Minibinder variants against a Photobacterium DUF2543 domain-containing protein

The binder covers a mostly helical surface of a DUF2543 domain-containing protein from Photobacterium, where aromatic and aliphatic side chains lie among polar and charged ones. It is a 93-residue minibinder that meets this surface mainly through helices 1, 3 and 4. All structures and outcomes here are computed predictions, untested by experiment.

Target sequence: MDSSEFKSVKREISGTVNDIFDDFEESNSRLPTMEEFQVIIADAASHYLGPIDQNAVDGINANLERQRIREKLLWDAAAEQEVAIRKRRDNDG

Starting binder: NNSRQLLVAVLLAGMKIILNALILGALMGKKLKKKILKKAKKKMRKMVKENLGDKDAKLIIDIVEDLTDYIEENGDKFDKWFKAEAKKILKEQ

Structure prediction before any mutation:
Amino acid sequence: MDSSEFKSVKREISGTVNDIFDDFEESNSRLPTMEEFQVIIADAASHYLGPIDQNAVDGINANLERQRIREKLLWDAAAEQEVAIRKRRDNDG
Amino acid sequence: NNSRQLLVAVLLAGMKIILNALILGALMGKKLKKKILKKAKKKMRKMVKENLGDKDAKLIIDIVEDLTDYIEENGDKFDKWFKAEAKKILKEQ
Repeated sequence: MDSSEFKSVKREISGTVNDIFDDFEESNSRLPTMEEFQVIIADAASHYLGPIDQNAVDGINANLERQRIREKLLWDAAAEQEVAIRKRRDNDG
Repeated sequence: NNSRQLLVAVLLAGMKIILNALILGALMGKKLKKKILKKAKKKMRKMVKENLGDKDAKLIIDIVEDLTDYIEENGDKFDKWFKAEAKKILKEQ
């Protein structure tokens, strides 16, 4: 891929996502769901980067979902610990 | 060769990582939000590098980070969306 083409693609994708998101909200009188936002991003990106390989999407998403579940548990524990640290700091003060 | 089809799939996976972090961040204070997003960007870069060659990985990371910057720069617009999605997650628990 051409380096100049890639630089233009970055800006075009961001602008296209913005336009589709705004059009969605205007047309439907509501915000898109996460799934609909993913479709908006996919539409914008596929216009410039080529069509989507659904098998690749499914494989990557399954891997990410397993990782997300494990990391969510860790992030929940980290957030709980951050609250405890803040509470302890307040008591010291 | 269908390498372009893989690009959109990896971009979507990267954006899913980032959007989930921004939604989770909407539930947290500013300091923890920054930590969550920083970790999510690191995870996104790792995932992209695991699925693409160096040149394509650099392109997709740049696009994901530009979209992230766009969303953060337009926080007034997207804050509603983050809060709506966060409420759904809280109700599902």

Each trial changes the parent, meaning the best design so far, and is compared with it. Target residues are labelled as such; all others belong to the binder.

Trial 1. Q5M+I36K is predicted to be neutral. In helix 1, Q5 rests against target loop residues P51 and D53. Methionine keeps only the latter contact and adds a hydrogen bond between the two backbones, which requires no particular side chain. Position 36, in helix 2, has no lasting target contact in either form. The parent stays.

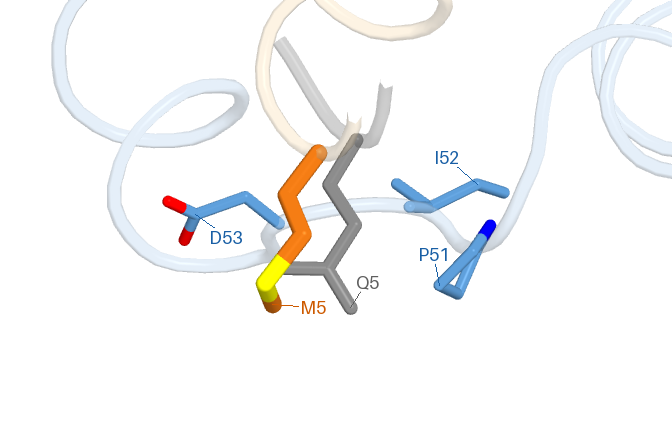
Q5M beside target P51, I52 and D53, with the old side chain gray, the new one orange and target residues blue. Each close-up shows one of several predicted models, with close polar atoms joined by dashes; only those that persist from model to model count as bonds in the text.

Trial 2. L12V+K39Y makes no clear computed difference and is not kept. L12 in helix 1 lies against target I41 and A42, while the shorter valine meets target Q38 and A42, so a smaller aliphatic residue seems adequate. Y39 in helix 2 only grazes target E71.

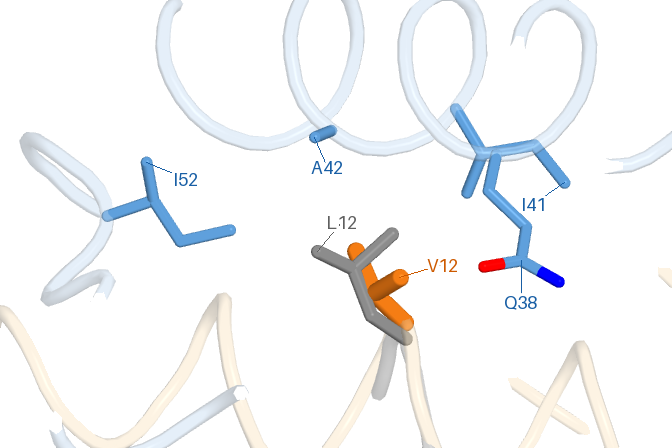
L12V with target Q38, I41, A42 and I52.

Trial 3. R4W+L12Y is computed to be unfavorable and is dropped. Position 4, early in helix 1, shifts from target L49 to G50. Y12 gives up target I41 and A42 for contact and a backbone hydrogen bond with target Q38, and V8 loses target A45. The bulky rings may keep helix 1 from seating closely, though their effects cannot be separated.

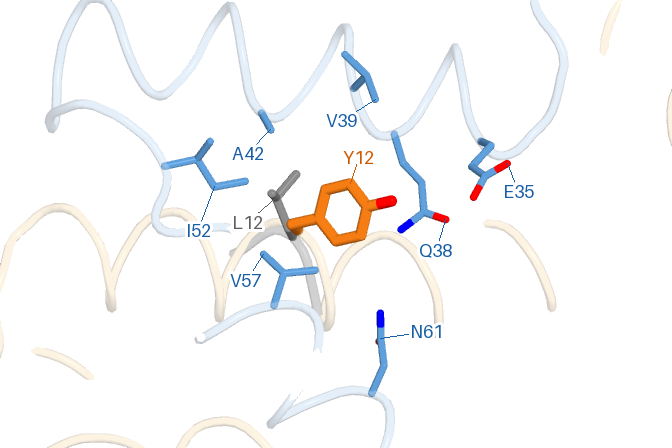
L12Y among target residues including Q38, A42 and I52.

Trial 4. Q5H+V8K is predicted to be strongly deleterious. In the parent, which is retained, V8 sits among target A45, L49 and I52. The variant cannot be placed reliably on the target, so its contacts are unknown. Burying a lysine charge in this nonpolar patch is a plausible cause, but H5 may contribute.

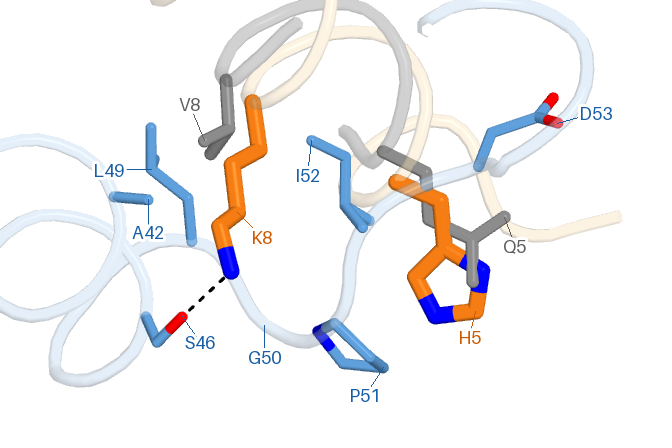
Q5H+V8K near target L49, P51, I52 and D53.

Trial 5. Y70M+W81M is computed to be strongly favorable and becomes the parent. In helix 3, Y70 touches and hydrogen-bonds to target N18; M70 loses the bond but lies along target S14, V17 and N18. In helix 4, M81 keeps the tryptophan's contacts with target F21, M34 and F37 while releasing target L31 and P32, including a hydrogen bond to the latter's backbone. Elsewhere, L19, I23 and I71 gain contact with target Q38, M34 and F37, respectively. Flexible methionines may let the surrounding helices settle more closely, but neither change can be credited alone.

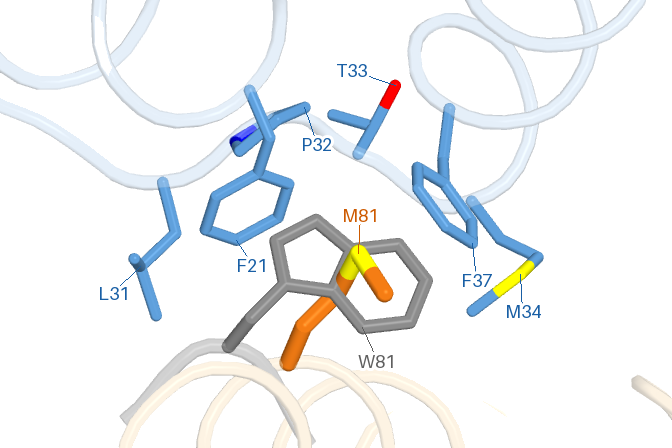
W81M with target F21, L31, P32, M34 and F37.

Trial 6. For R4G+I89L the prediction is neutral, and the parent stands. R4 only brushes target L49 and P51, as does glycine, so there seems little to lose. In helix 4, position 89 exchanges contact with target W75 for glancing approaches to target R68 and K72.

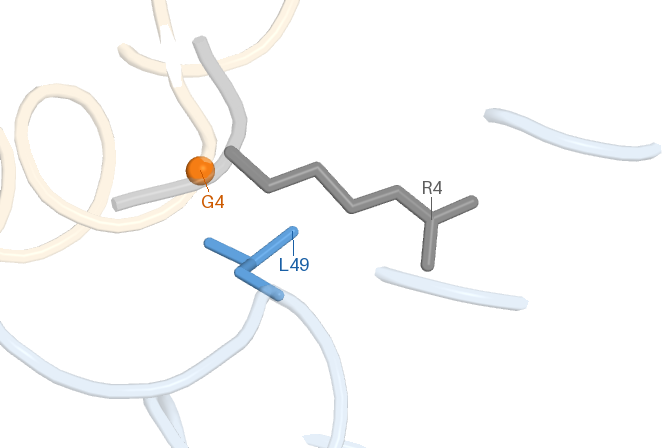
R4G beside target L49.

Trial 7. V8L+I23R is predicted to be neutral and is set aside. Leucine keeps the valine's partners and also reaches target S46 and P51, suggesting room for a slightly larger nonpolar group. R23 in helix 1 meets target M34 and W75 as isoleucine does, perhaps through its aliphatic stem. The added contacts bring no net predicted gain.

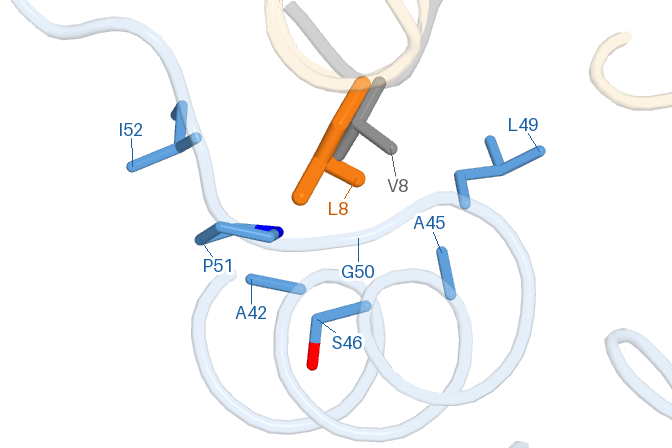
V8L with target A45, S46, L49, P51 and I52.

Trial 8. L11W+M81H is computed to be strongly unfavorable and is discarded. In the parent, L11 of helix 1 faces target A45, and M81 lies against target F21, M34 and F37. No dependable bound structure emerges for the variant. Tryptophan may crowd the first site, polar histidine may suit the second poorly, or both.

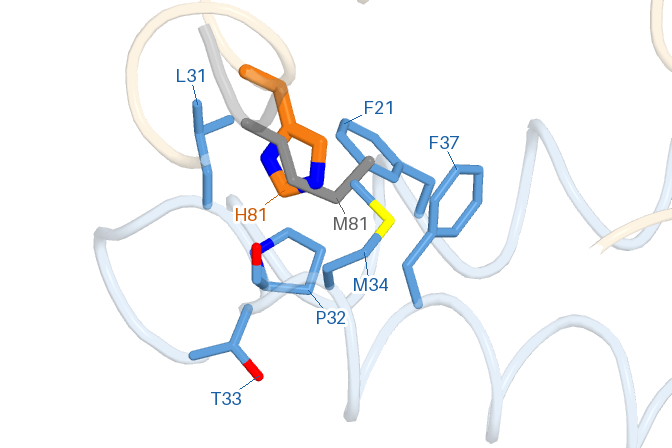
M81H near target F21, M34 and F37.

Trial 9. The predicted effect of L24Y+I89L is neutral. L24 in helix 1 contacts target L74 and W75, and I89 also meets the latter, whereas neither replacement holds a steady contact. This edge of the interface therefore appears to contribute little. The parent is unchanged.

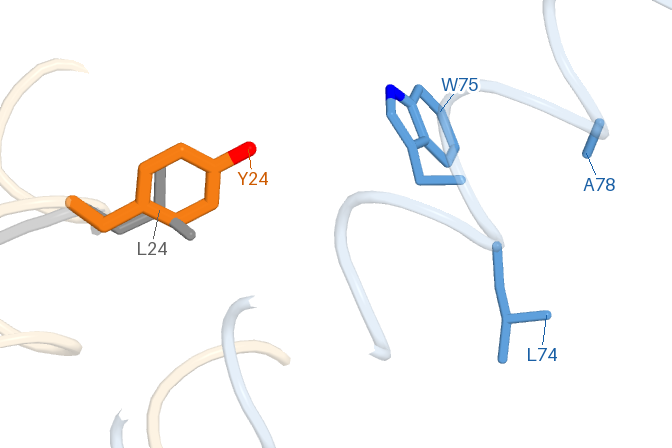
L24Y with target L74, W75 and A78.

Trial 10. Q5G+D56L is computed to be neutral and is not adopted. Glycine loses the glutamine's packing against target P51 and D53 but forms a backbone-to-backbone hydrogen bond with target D53, possibly an even trade. Position 56 in helix 3 makes no stable target contact before or after.

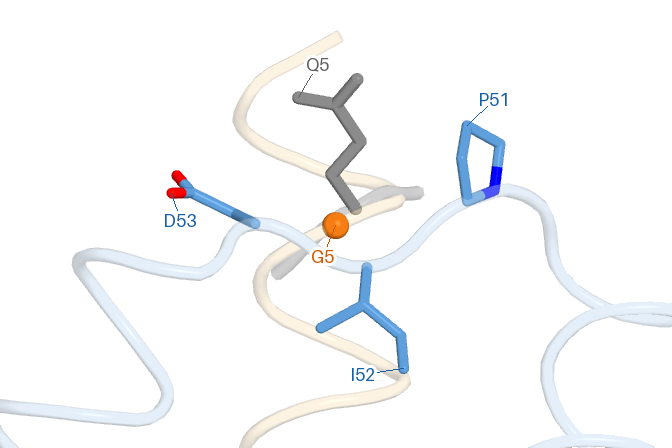
Q5G beside target P51, I52 and D53.

Trial 11. I23V+F82P is predicted to be deleterious, so the parent remains. I23 and F82 both lean on target M34; V23 scarcely reaches it and loses target W75, while P82 has no steady partner. M81 also loses target F21, and new salt bridges elsewhere do not make up the difference. Thinner hydrophobic packing could be responsible, as could distortion of helix 4 by proline, which lacks the amide hydrogen used in helical bonding.

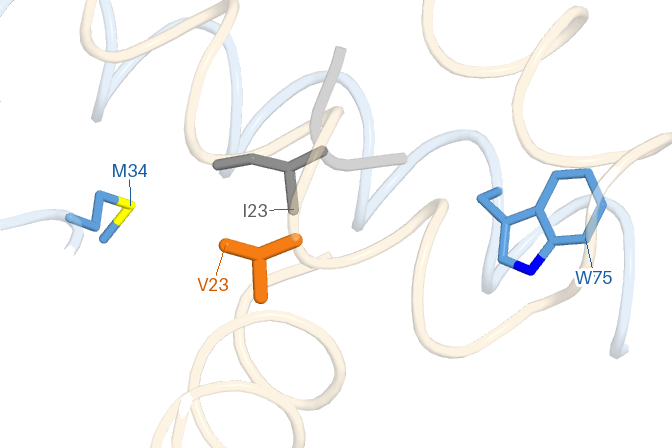
I23V with target M34 and W75.

Trial 12. K16H+L59V is neutral in the prediction and is not carried forward. In helix 1, histidine retains only a trace of the lysine's contact with target Q38. In helix 3, valine meets target F6 just as leucine does. Both sites seem to tolerate a shorter reach.

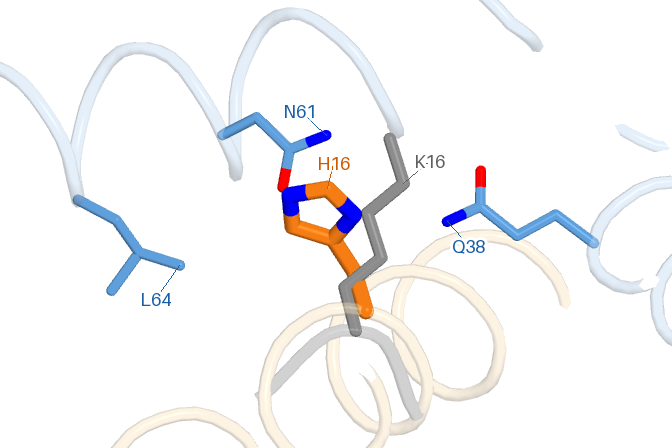
K16H near target Q38, N61 and L64.

Trial 13. K43R+D62E is computed to be neither favorable nor unfavorable, leaving the parent in place. Position 43 in helix 2 skims target Q67 and, as arginine, also target R70 and E71. Position 62 in helix 3 skims target K10 and, as glutamate, also target F6. Charges are preserved and the contacts stay marginal, which fits the result.

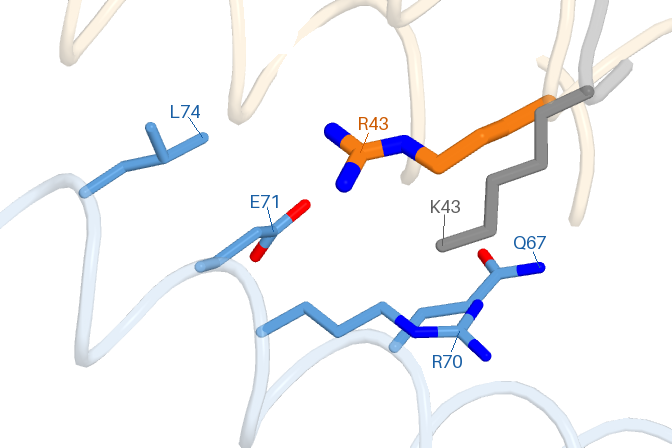
K43R with target Q67, R70, E71 and L74.

Trial 14. Q5G+L59Y is predicted to be beneficial and gives the new parent. G5 again bonds to the backbone of target D53, and Y59 takes over the leucine's contact with target F6. R4 gains a salt bridge to target E5, along with packing against target L49 and a hydrogen bond to its backbone. Since Q5G is neutral alongside D56L, tyrosine is the likelier contributor, perhaps by pairing aromatic rings, although it is not tested alone.

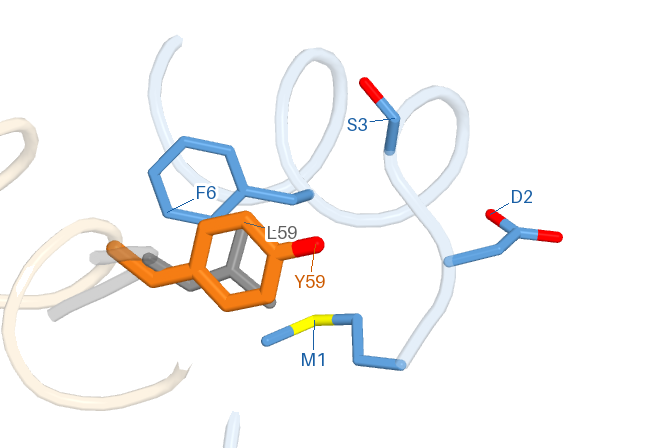
L59Y with target M1, D2, S3 and F6.

Trial 15. L67Y+L90K is computed to be favorable, and both changes pass into the parent. L67 in helix 3 contacts target I13, S14 and V17. Tyrosine loses the first but extends to target F37 and N18, hydrogen-bonding to the latter. Helix 2 also engages, with M47 and N51 against target I60 and E50 bonded to target Q67, while R4 and D66 each lose a hydrogen bond. Position 90 in helix 4 has no steady target contact either way, so the tyrosine's ring and polar tip offer the more direct explanation, though an indirect effect of K90 remains possible.

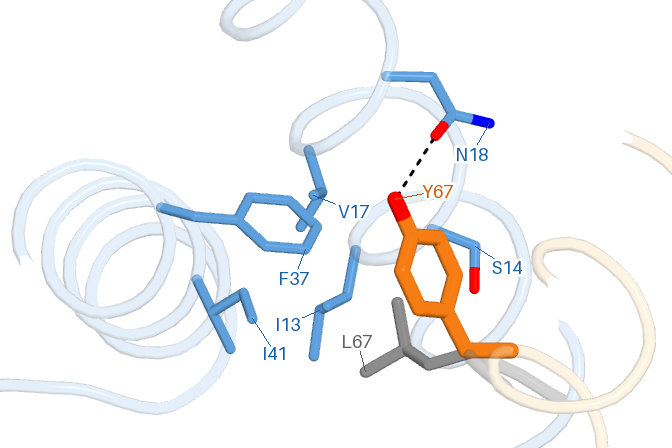
L67Y with target I13, S14, V17, N18 and F37.

Trial 16. A9I+D66P is predicted to be strongly deleterious and is rejected. In the parent, the small A9 of helix 1 fits against target A56 and V57, and D66 forms a salt bridge with target K10. The variant's placement is too uncertain to assign contacts. Isoleucine may be too large for its site, while proline removes the charge and may kink helix 3.

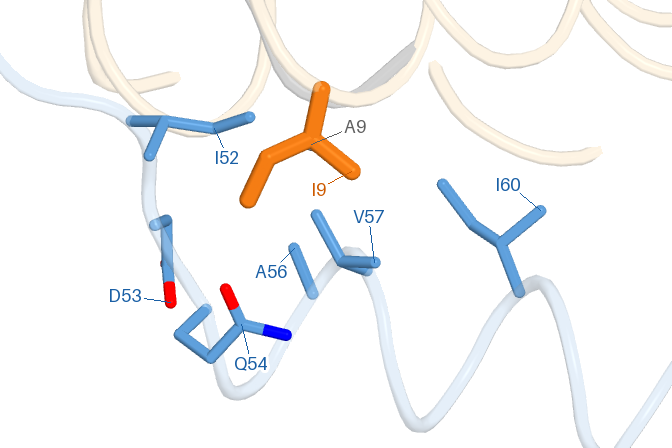
A9I laid onto the parent's pose, near target I52, A56, V57 and I60.

The best design overall comes from trial 15. It carries Q5G+L59Y+L67Y+Y70M+W81M+L90K, a combination computed to be strongly favorable relative to the start.

Final binder: NNSRGLLVAVLLAGMKIILNALILGALMGKKLKKKILKKAKKKMRKMVKENLGDKDAKYIIDIVEDYTDMIEENGDKFDKMFKAEAKKIKKEQ

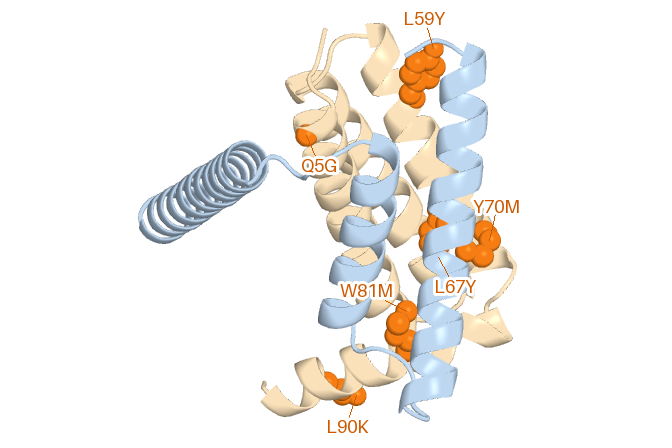
The whole final complex, with the target pale blue, the binder pale orange and side chains that differ from the start as orange spheres.

Against this target, the predictions favor a helix 1 face of modestly sized nonpolar residues: valine or leucine at 8 against target A45, L49 and I52, leucine or valine at 12 against target A42, and the retained A9, L11, M15 and L19. On helix 3 they favor designs with tyrosine at 59, beside target F6, and at 67, spanning target V17, N18 and F37. The methionine pair at 70 and 81 is preferred to the original aromatics, with F78, M81 and F82 covering the hydrophobic patch of target F21, M34 and F37. Complementary charges complete the modelled interface: R4 with target E5, D62 and D66 with target K10, and K77 with target D22.

Positions 24, 43 and 89 appear permissive. The predictions argue against charged or polar residues at 8 and 81, added bulk at 9, 11 and 12, and proline at helical positions 66 and 82, although each of these warnings rests on a pair of changes made together.